# Binder notebook: a greasy strand flanked by charge and aromatic rings

## The site and the starting helices

The target was a Plug domain-containing protein from Dyadobacter. Its site poses a mixed chemical problem. Ile96, Met98 and Ile140 lie in strands and offer a greasy surface, while the surrounding loops add Leu131, Leu138 and two aromatic residues, Tyr130 and Phe135. Charge sits close by, negative at Asp129 and positive at Lys105. A binder has to cover the greasy part without leaving those charges badly matched.

Target sequence: MKNVFVVILLFIAVKSQGQIYKPENFRPEIYLDSVKYGSFPNFDIHQIDSISISKENKKVPEGQIFIKSKNPKNLHLLSILDITARYKKNALTPTIYMLDNEILKEVSTFRIDSSYILKVEVLKGSETDYLNTQFPDLTILNIVTRTEKNIAKENEIRIRGIEKRSVPQPNTDAQGNTIFRIRGVSTASM

The starting binder was a 64-residue minibinder that met this site with two helices. Helix 1 faced Phe135 and Gln134, and helix 2 ran across the strands, Tyr130 and Leu131.

Starting binder sequence: MSPEEMEEIMKELKFRERVLAQLEAKAEELKSMDQGSPDVRKDLKKVQMKIEMVEVLIEQLLAQ

Folding the sequences together gives this model.
């Protein structure tokens, strides 16, 4: 109990300084389908088959989290580099990455399943009220996840009449955008 | 890394730090206002988002 409290306080201090401490020493190791990740991968929680936690490895005193997915072959985890290559037109601008309108601070360990992406919003600093004067060429990449909240918001926008399409379309890029209406998965509780 | 590249990085860092200081001052101003006002809360949240963005931009610059 005392050691956990001290670790929490040190973790907060490390966030403020950023370098000498190794934050990963105060976090559990995370494994998905036997592959180690630096942060929790972003994918649909309904794809989780099991989660187990072990503190048996003394070299990892914060513990290890082992996640097994239902169908590992259906997960296609993208890095920030993969997202940038797919969605950013001008590679030379400074870039802020966001997930569901929250800034991603640890981008190097970020992973997201391609089917869990509802859309990626690409904005320039000059097109928003975020730093438009100081950083007009800033690129903001906002990754919007395929959560029920985000899907409902997307459907509400379409109903308000700014739609070029009146029916669900076959999307060119992902079963994730059309799984709801086209695939057999949409008829099940998956 | 050349001295010229280092000088450019330091100049850009000073600029980003100045922007951060201005935003932090704005946040303190908004914190001194009536937090019962929805407009004040909205403006403060927006400024705090901008602060986080600039902090990320500073960290990106230092990682070069």
């Amino acid at each position: 109990m005392k050691n956990v409290f001290v670790v929490i306080l040190l973790f907060i201090a490390v966030k403020s300084q950023g370098q000498i401490y190794k934050p990963e020493n105060f976090r559990p190791e995370i494994y998905l389908d036997s592959v180690k990740y630096g942060s929790f991968p972003n994918f649909d929680i309904h794809q989780i088959d099991s989660i187990s936690i072990s503190k048996e490895n003394k070299k990892v005193p914060e513990g290890q989290i082992f996640i097994k997915s239902k169908n590992p072959k259906n997960l296609h985890l993208l890095s920030i580099l993969d997202i940038t290559a797919r969605y950013k037109k001008n590679a030379l601008t400074p870039t802020i990455y966001m997930l569901d309108n929250e800034i991603l601070k640890e981008v190097s360990t970020f992973r997201i399943d391609s089917s869990y992406i509802l859309k990626v919003e690409v904005l320039k600093g000059s097109e928003t009220d975020y730093l438009n004067t100081q950083f007009p060429d800033l690129t903001i990449l906002n990754i919007v996840t395929r959560t029920e909240k985000n899907i409902a918001k997307e459907n509400e926008i379409r109903i308000r009449g700014i739609e070029k399409r009146s029916v669900p379309q076959p999307n060119t890029d992902a079963q994730g955008n059309t799984i709801f209406r086209i695939r057999g998965v949409s008829t099940a509780s998956m | 890394m050349s001295p010229e590249e280092m000088e450019e990085i330091m100049k850009e860092l000073k600029f980003r730090e100045r922007v951060l200081a201005q935003l932090e001052a704005k946040a303190e101003e908004l914190k001194s206002m009536d937090q019962g006002s929805p407009d004040v809360r909205k403006d403060l949240k927006k400024v705090q988002m901008k602060i986080e963005m600039v902090e990320v931009l500073i960290e990106q610059l230092l990682a070069q």

The structures and binding effects described here all came from computation; none was measured. Each candidate was compared with the reference, meaning the best design so far.

## Helix 1, and the charged edge of helix 2

The substitutions E7A + S37D + D43N were predicted to have no effect on binding, and the reference was kept. Position 7 is in helix 1, 37 in the loop between the helices and 43 in helix 2. None of the three had a steady target contact before or after the change. That fits the flat prediction, although three changes in charge could still have offset one another.

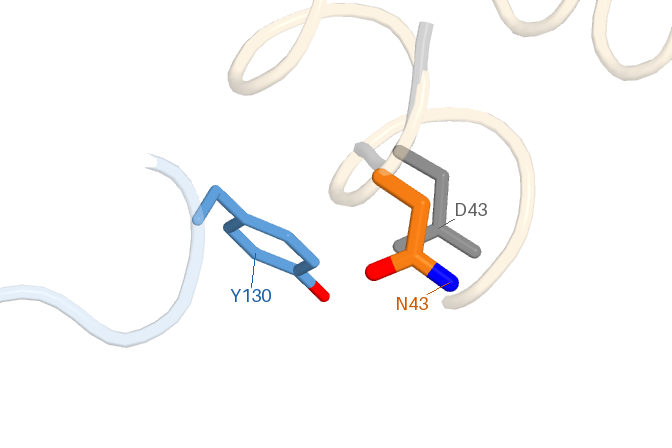
Close-up of D43N near the target's Tyr130, with the old side chain in gray, the new one in orange and the target's residue in blue. Throughout, dashed lines are the polar contacts of just the one model drawn; a bond that most other predictions lack is treated as absent in the text.

Here is the call for R16L + V19R + E55A: predicted binding was flat, so the reference stayed. Leu16 still rested against Phe135, as Arg16 had. Arg19 gave up Val19's contact with Gln134 and instead met Tyr130, its side chain hydrogen-bonding to that residue's backbone. Position 55 touched nothing in either version. The pose shifted, and the salt bridge to Asp129 passed from the binder's Lys46 to its Lys50. Met49 lost Tyr130 and Lys50 lost Leu131, while Glu12 gained Gln134 and Phe135. Gains and losses may simply have balanced.

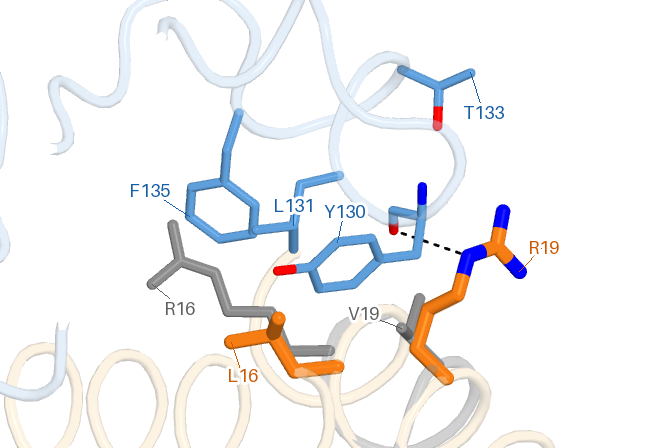
Close-up of R16L and V19R near the target's Tyr130, Leu131, Thr133 and Phe135, with the old binder laid onto the new pose.

The R16M + E52L + V54F variant showed much reduced predicted binding to the target, and the reference was retained. In the reference, Arg16 lay on Phe135, Glu52 on Lys105 and Val54 on Leu131. The model could not place the variant reliably, so its new contacts cannot be read. Phe is far bulkier than Val, and crowding at position 54 is one possible reason, but nothing here separates the three substitutions.

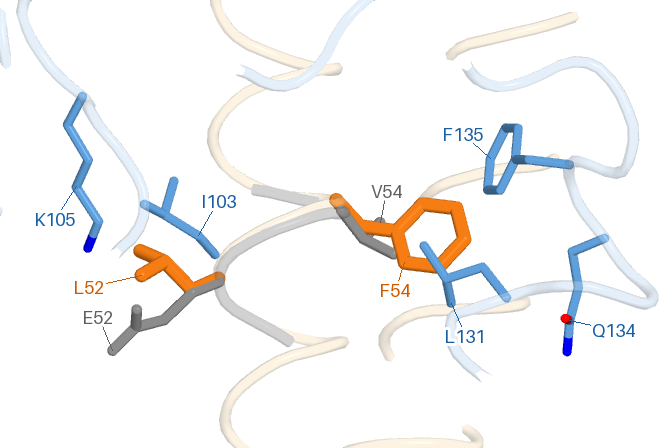
Close-up of E52L and V54F near the target's Ile103, Lys105, Leu131, Gln134 and Phe135, with the variant laid onto the earlier design's pose.

Once F15Y + K46M + E52K were introduced, the binder became, by prediction, neither tighter nor weaker. The reference did not change. Tyr15 kept the aromatic contact with Phe135 and added a side-chain hydrogen bond to the backbone of Gln134. Met46 exchanged the salt bridge with Asp129 for contact with Tyr130. Lys52 lost Glu52's contact with Lys105 and only grazed Ile103, and Lys50 came away from Tyr130. The new contacts at 15 and 46 may have paid for those losses.

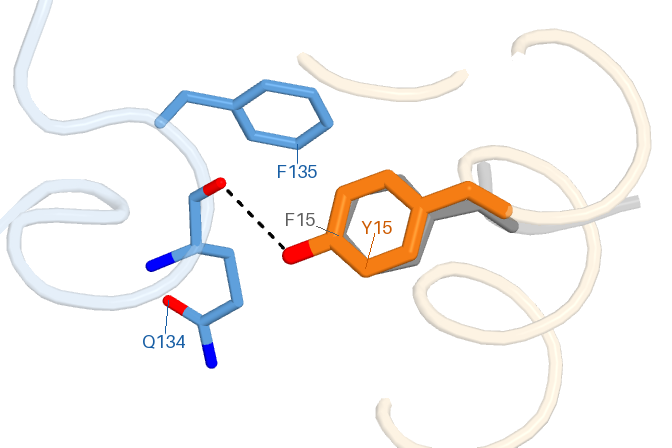
Close-up of F15Y near the target's Gln134 and Phe135.

## Helix 2 across the strand and Tyr130

After M49E + K50R + E52F, the model expected a large loss in affinity relative to the reference, which therefore stood. Met49 had sat among Met98, Ile103 and Tyr130, Lys50 against Tyr130 and Leu131, and Glu52 beside Lys105. No dependable pose emerged for the variant. A likely contributor is Glu49, which would bring a negative charge into a largely greasy pocket, though the other two substitutions cannot be cleared.

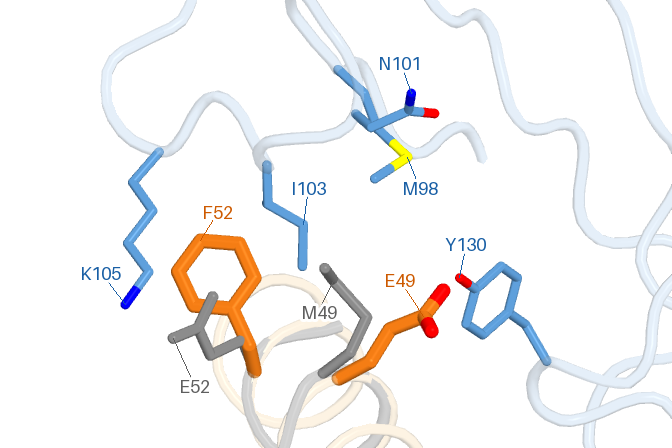
Close-up of M49E and E52F near the target's Met98, Asn101, Ile103, Lys105 and Tyr130, with the variant laid onto the earlier design's pose.

For the L23M + K46R variant, predicted affinity held steady, and the reference was unchanged. Arg46 preserved both the contact and the salt bridge that Lys46 had made with Asp129. Met23, in helix 1, met Leu131 more firmly than Leu23 had, and the pose moved somewhat. Like-for-like positive charge at position 46 probably accounts for much of the steadiness.

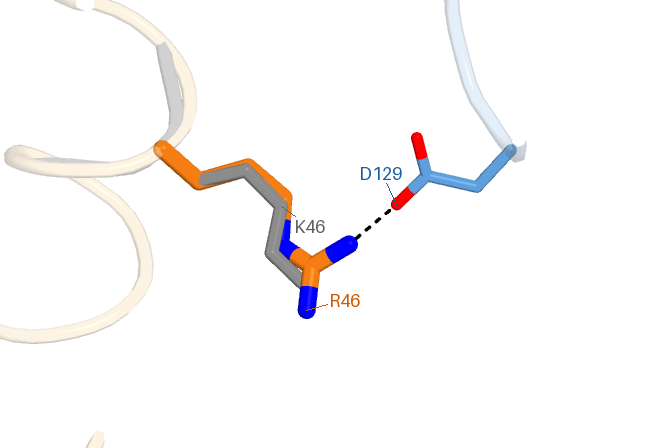
Close-up of K46R near the target's Asp129, with the old binder laid onto the new pose.

The substitutions V19T + M49V + V56L were predicted to weaken binding severely, leaving the reference in place. Val19 had touched Gln134, Met49 had filled space among Met98, Ile103 and Tyr130, and Val56 had covered Ile96. The variant's own interface could not be modelled with confidence. Val is shorter than Met and may have left the pocket at 49 underfilled, but the three effects remain entangled.

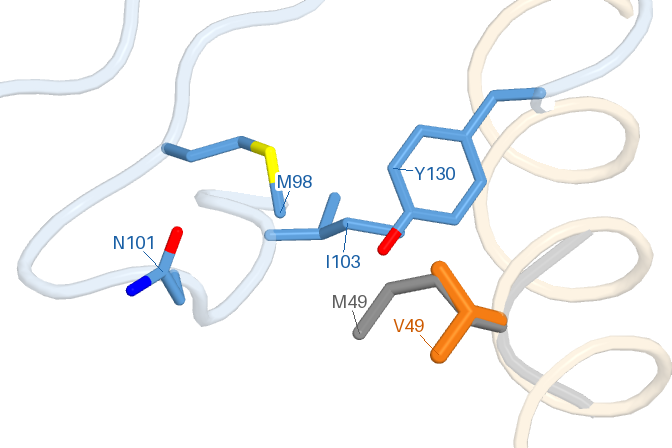
Close-up of M49V near the target's Met98, Asn101, Ile103 and Tyr130, with the variant laid onto the earlier design's pose.

Here is the call for K46L + K50E + V56G: predicted binding was sharply down, and the reference held. Lys46 had paired with Asp129, Lys50 had lain along Tyr130 and Leu131, and Val56 had covered Ile96. The altered interface was too uncertain to read. Replacing two positive charges near Asp129 with one neutral and one negative side chain is a plausible cause. Gly56, which has no side chain to cover Ile96, may also have mattered.

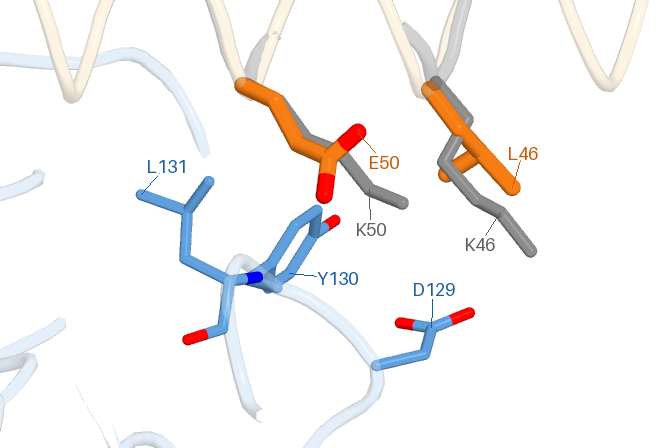
Close-up of K46L and K50E near the target's Asp129, Tyr130 and Leu131, with the variant laid onto the earlier design's pose.

## The outer positions, then the greasy centre

The I9K + S37D + V40I variant showed improved predicted binding to the target, and it became the new reference. Position 9 is in helix 1, 37 in the loop and 40 in helix 2. None of them steadily touched the target before or after, so the contacts do not explain the gain. S37D had already appeared in a candidate with a flat prediction, but in different company, so the credit cannot be assigned.

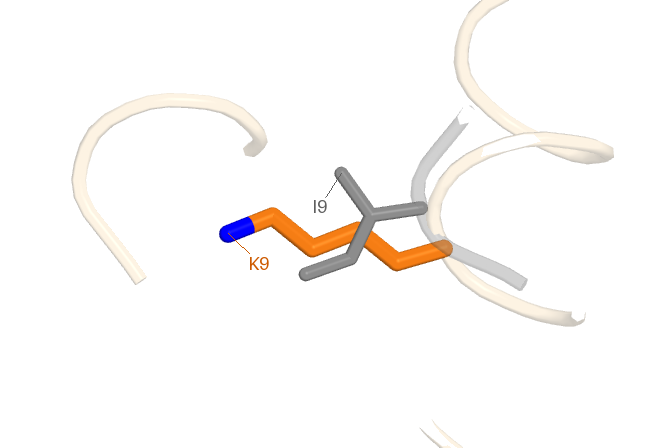
Close-up of I9K, with no target residue close enough to be drawn.

Once F15Q + E52D + Q60S were introduced, the binder became a weaker one by prediction, so the reference with Lys9, Asp37 and Ile40 stayed. Gln15 lost Phe15's contacts with Gln134 and Phe135. Ser60 lost the hydrogen bond that Gln60's side chain had made to the backbone of Thr95. Asp52 formed a salt bridge with Lys105 but let go of Ile103. Small gains appeared elsewhere, Val56 reaching Lys105 and Leu57 reaching Pro94. The losses at 15 and 60 probably outweighed them, in unknown proportion.

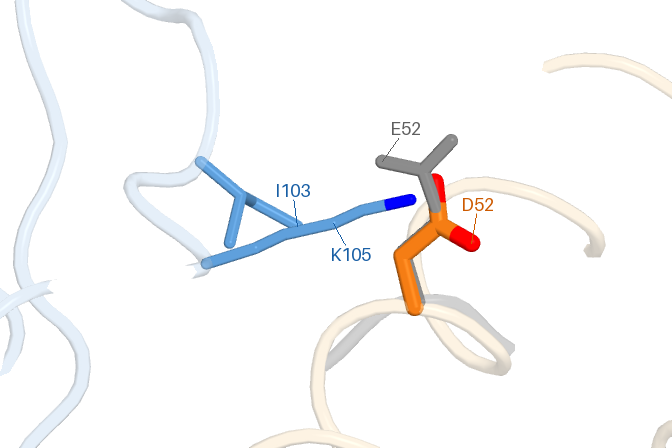
Close-up of E52D near the target's Ile103 and Lys105.

After K46Q + L57A, the model expected a large loss in affinity relative to the reference, which was kept. Leu57 had been buried against Ile96, Phe135 and Leu138, and Lys46 had held its salt bridge with Asp129. The variant's pose was not trustworthy enough to show what replaced them. Ala is much smaller than Leu and would be expected to leave greasy surface uncovered, while Gln46 also gave up a charge. The pair was not separated.

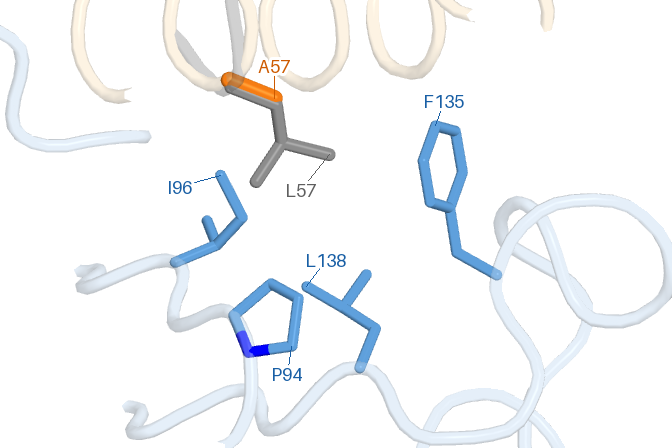
Close-up of L57A near the target's Pro94, Ile96, Phe135 and Leu138, with the variant laid onto the earlier design's pose.

For the R16Y + V56L variant, predicted affinity declined steeply, and the reference remained. Arg16 had leaned on Phe135 and Val56 on Ile96, but the variant yielded no reliable interface. V56L had also been present in an earlier candidate with a steep predicted loss. That repetition is suggestive, yet it had partners both times, and the contacts offer no clear reason.

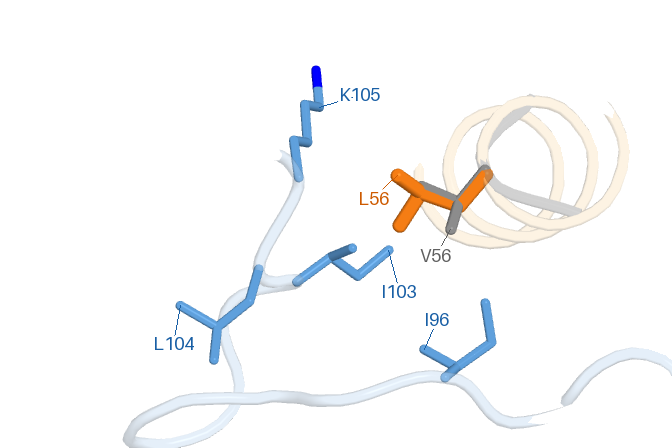
Close-up of V56L near the target's Ile96, Ile103, Leu104 and Lys105, with the variant laid onto the earlier design's pose.

The substitutions E12Y + L57I were predicted to weaken binding, so the reference carried on. Tyr12 moved from Glu12's faint contact with Phe135 to Pro94. Ile57 stayed greasy and kept Ile96 and Phe135, gaining Ile103 and Leu131 but losing Leu138. The binder settled into a different pose, so the contact changes cannot be pinned on either substitution. They do not explain the loss on their own.

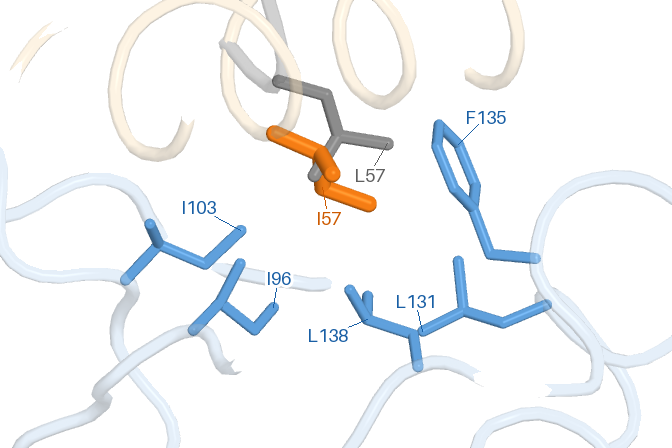
Close-up of L57I near the target's Ile96, Ile103, Leu131, Phe135 and Leu138, with the old binder laid onto the new pose.

## Tyr130, Phe135 and the helix-helix balance

Here is the call for K50F + M53V + V56M: predicted binding was flat, and the reference did not move. Phe50 kept Tyr130 and Leu131 and added Thr128. Val53 had only faint contacts where Met53 had firmly met Ile96, Ile103, Tyr130, Leu131 and Ile140. Met56 held Ile96 and gained Ile103. In helix 1, Val19 reached Phe135, and Leu23 and Lys26 reached Tyr130, while Met49 lost Ile103 and Tyr130 and Val54 lost Leu131. The larger side chains at 50 and 56 may have compensated for the smaller one at 53.

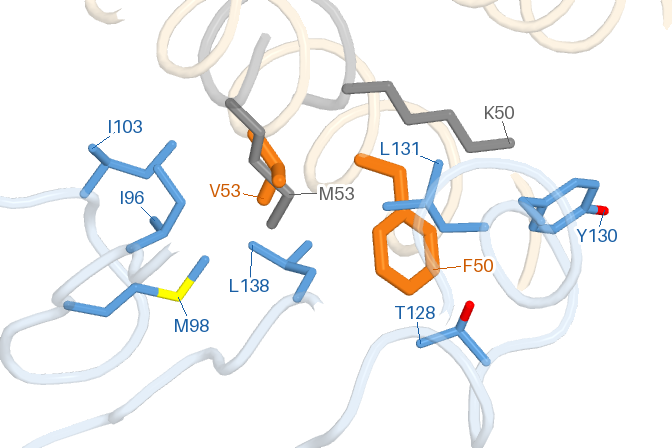
Close-up of K50F and M53V near the target's Ile96, Met98, Ile103, Thr128, Tyr130, Leu131 and Leu138.

The F15N + R16F variant showed reduced predicted binding to the target, and the reference was retained. Asn15 made no steady contact, whereas Phe15 had met both Gln134 and Phe135. Phe16 still rested on Phe135, as Arg16 had. An aromatic ring at the neighbouring position evidently did not make up the difference in the model, perhaps because a small polar Asn cannot supply the greasy surface lost at 15.

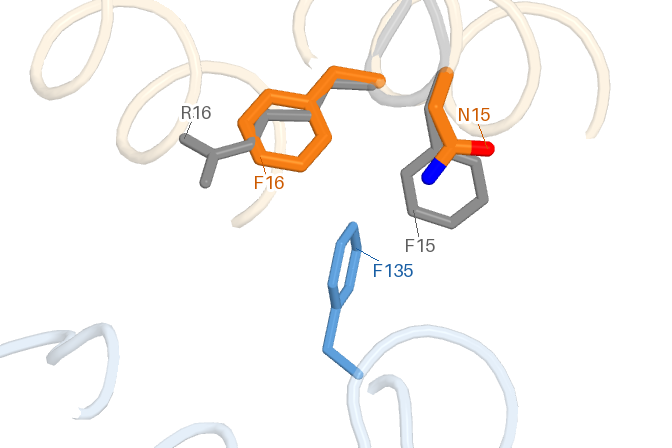
Close-up of F15N and R16F near the target's Phe135, with the old binder laid onto the new pose.

Once L23E + L57Y were introduced, the binder became a far weaker one by prediction, and the reference stood. Leu23 had only brushed Leu131, but Leu57 had sat deep among Ile96, Phe135 and Leu138. The variant's contacts could not be established. Tyr is bulkier than Leu and carries a polar hydroxyl, which may not suit that greasy pocket. Glu23 might have contributed too.

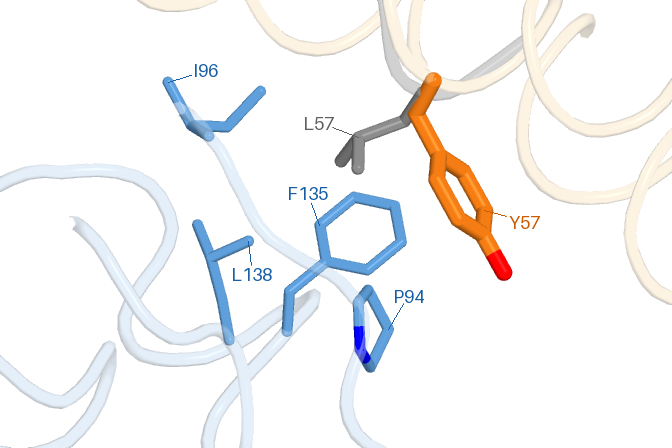
Close-up of L57Y near the target's Pro94, Ile96, Phe135 and Leu138, with the variant laid onto the earlier design's pose.

After M10E + M49L, the model expected parity in affinity with the reference, which was kept. Position 10, in helix 1, had no steady contact either way. Leu49 kept Ile103 and Tyr130 but lost Met98, and Met53 lost Ile96. Leu is greasy and close to Met in size, which probably helped position 49 tolerate the exchange.

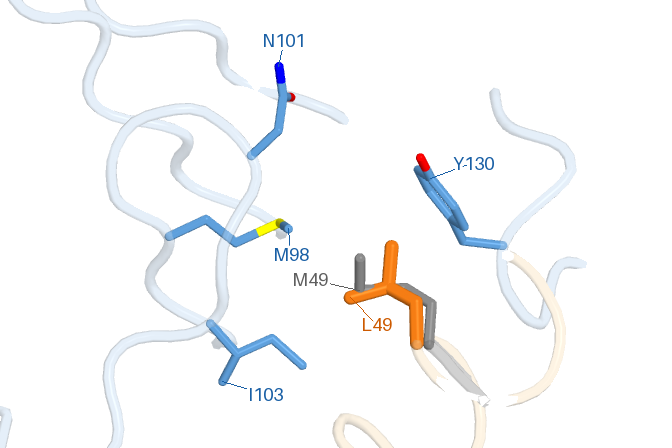
Close-up of M49L near the target's Met98, Asn101, Ile103 and Tyr130.

For the A21E + K50A variant, predicted affinity improved by a large margin, and it became the new reference. Glu21, in helix 1, touched nothing on the target. Ala50 kept Leu131 but gave up Tyr130, which Met49 and Met53 also released; Val54 lost Leu131. From helix 1, Leu23 and Lys26 now met Tyr130, and Val19 met Phe135. The smaller side chain at 50 may have let helix 1 take over Tyr130. However, K50F + M53V + V56M had brought the same helix 1 gains with a flat prediction, so those contacts alone do not explain the improvement, and A21E was not tested separately.

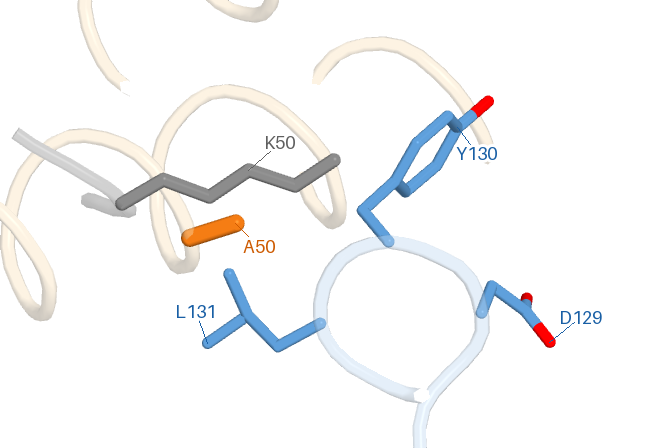
Close-up of K50A near the target's Asp129, Tyr130 and Leu131.

## The assembled interface

The overall best was this last reference, which carried I9K, S37D, V40I, A21E and K50A. It was predicted to bind far better than the starting design.

Final binder sequence: MSPEEMEEKMKELKFRERVLEQLEAKAEELKSMDQGDPDIRKDLKKVQMAIEMVEVLIEQLLAQ

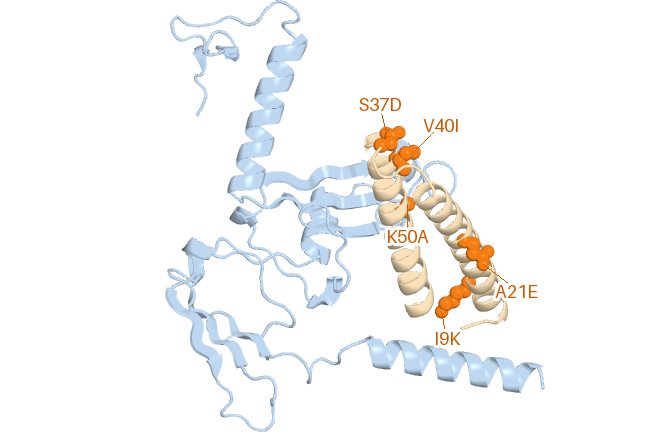
The whole final complex, with the target in pale blue, the binder in pale orange and the side chains that differ from the start shown as orange spheres.

## What this target wants from a binder

The predictions favor a greasy centre on helix 2. Leu57 covered Ile96, Phe135 and Leu138, and Ala, Ile and Tyr there all appeared in candidates with predicted losses, though never alone. Position 49 favored Met or Leu; Val and Glu came with large predicted losses. Met53 spanned the strands and Leu131, although Val was tolerated in one combination. Position 56 accepted Val or Met, while Leu and Gly appeared only in failing combinations.

On helix 1, an aromatic residue at 15 is the safest choice against Phe135. Phe and Tyr held up, whereas Gln and Asn lost contact and accompanied weaker predictions.

At the charged edge, Lys or Arg at 46 can pair with Asp129, though Met also held level in one combination. Glu52 suits Lys105 in the final model, but Lys52 was tolerated too, so that pairing looks helpful rather than essential. Gln60 is worth keeping for its hydrogen bond to Thr95.

Position 50 favored a small Ala, with the caveat that A21E came with it. Glu there is best avoided near Asp129. Finally, substitutions away from the target can matter: I9K + S37D + V40I improved the prediction without touching it, for reasons the contacts do not reveal.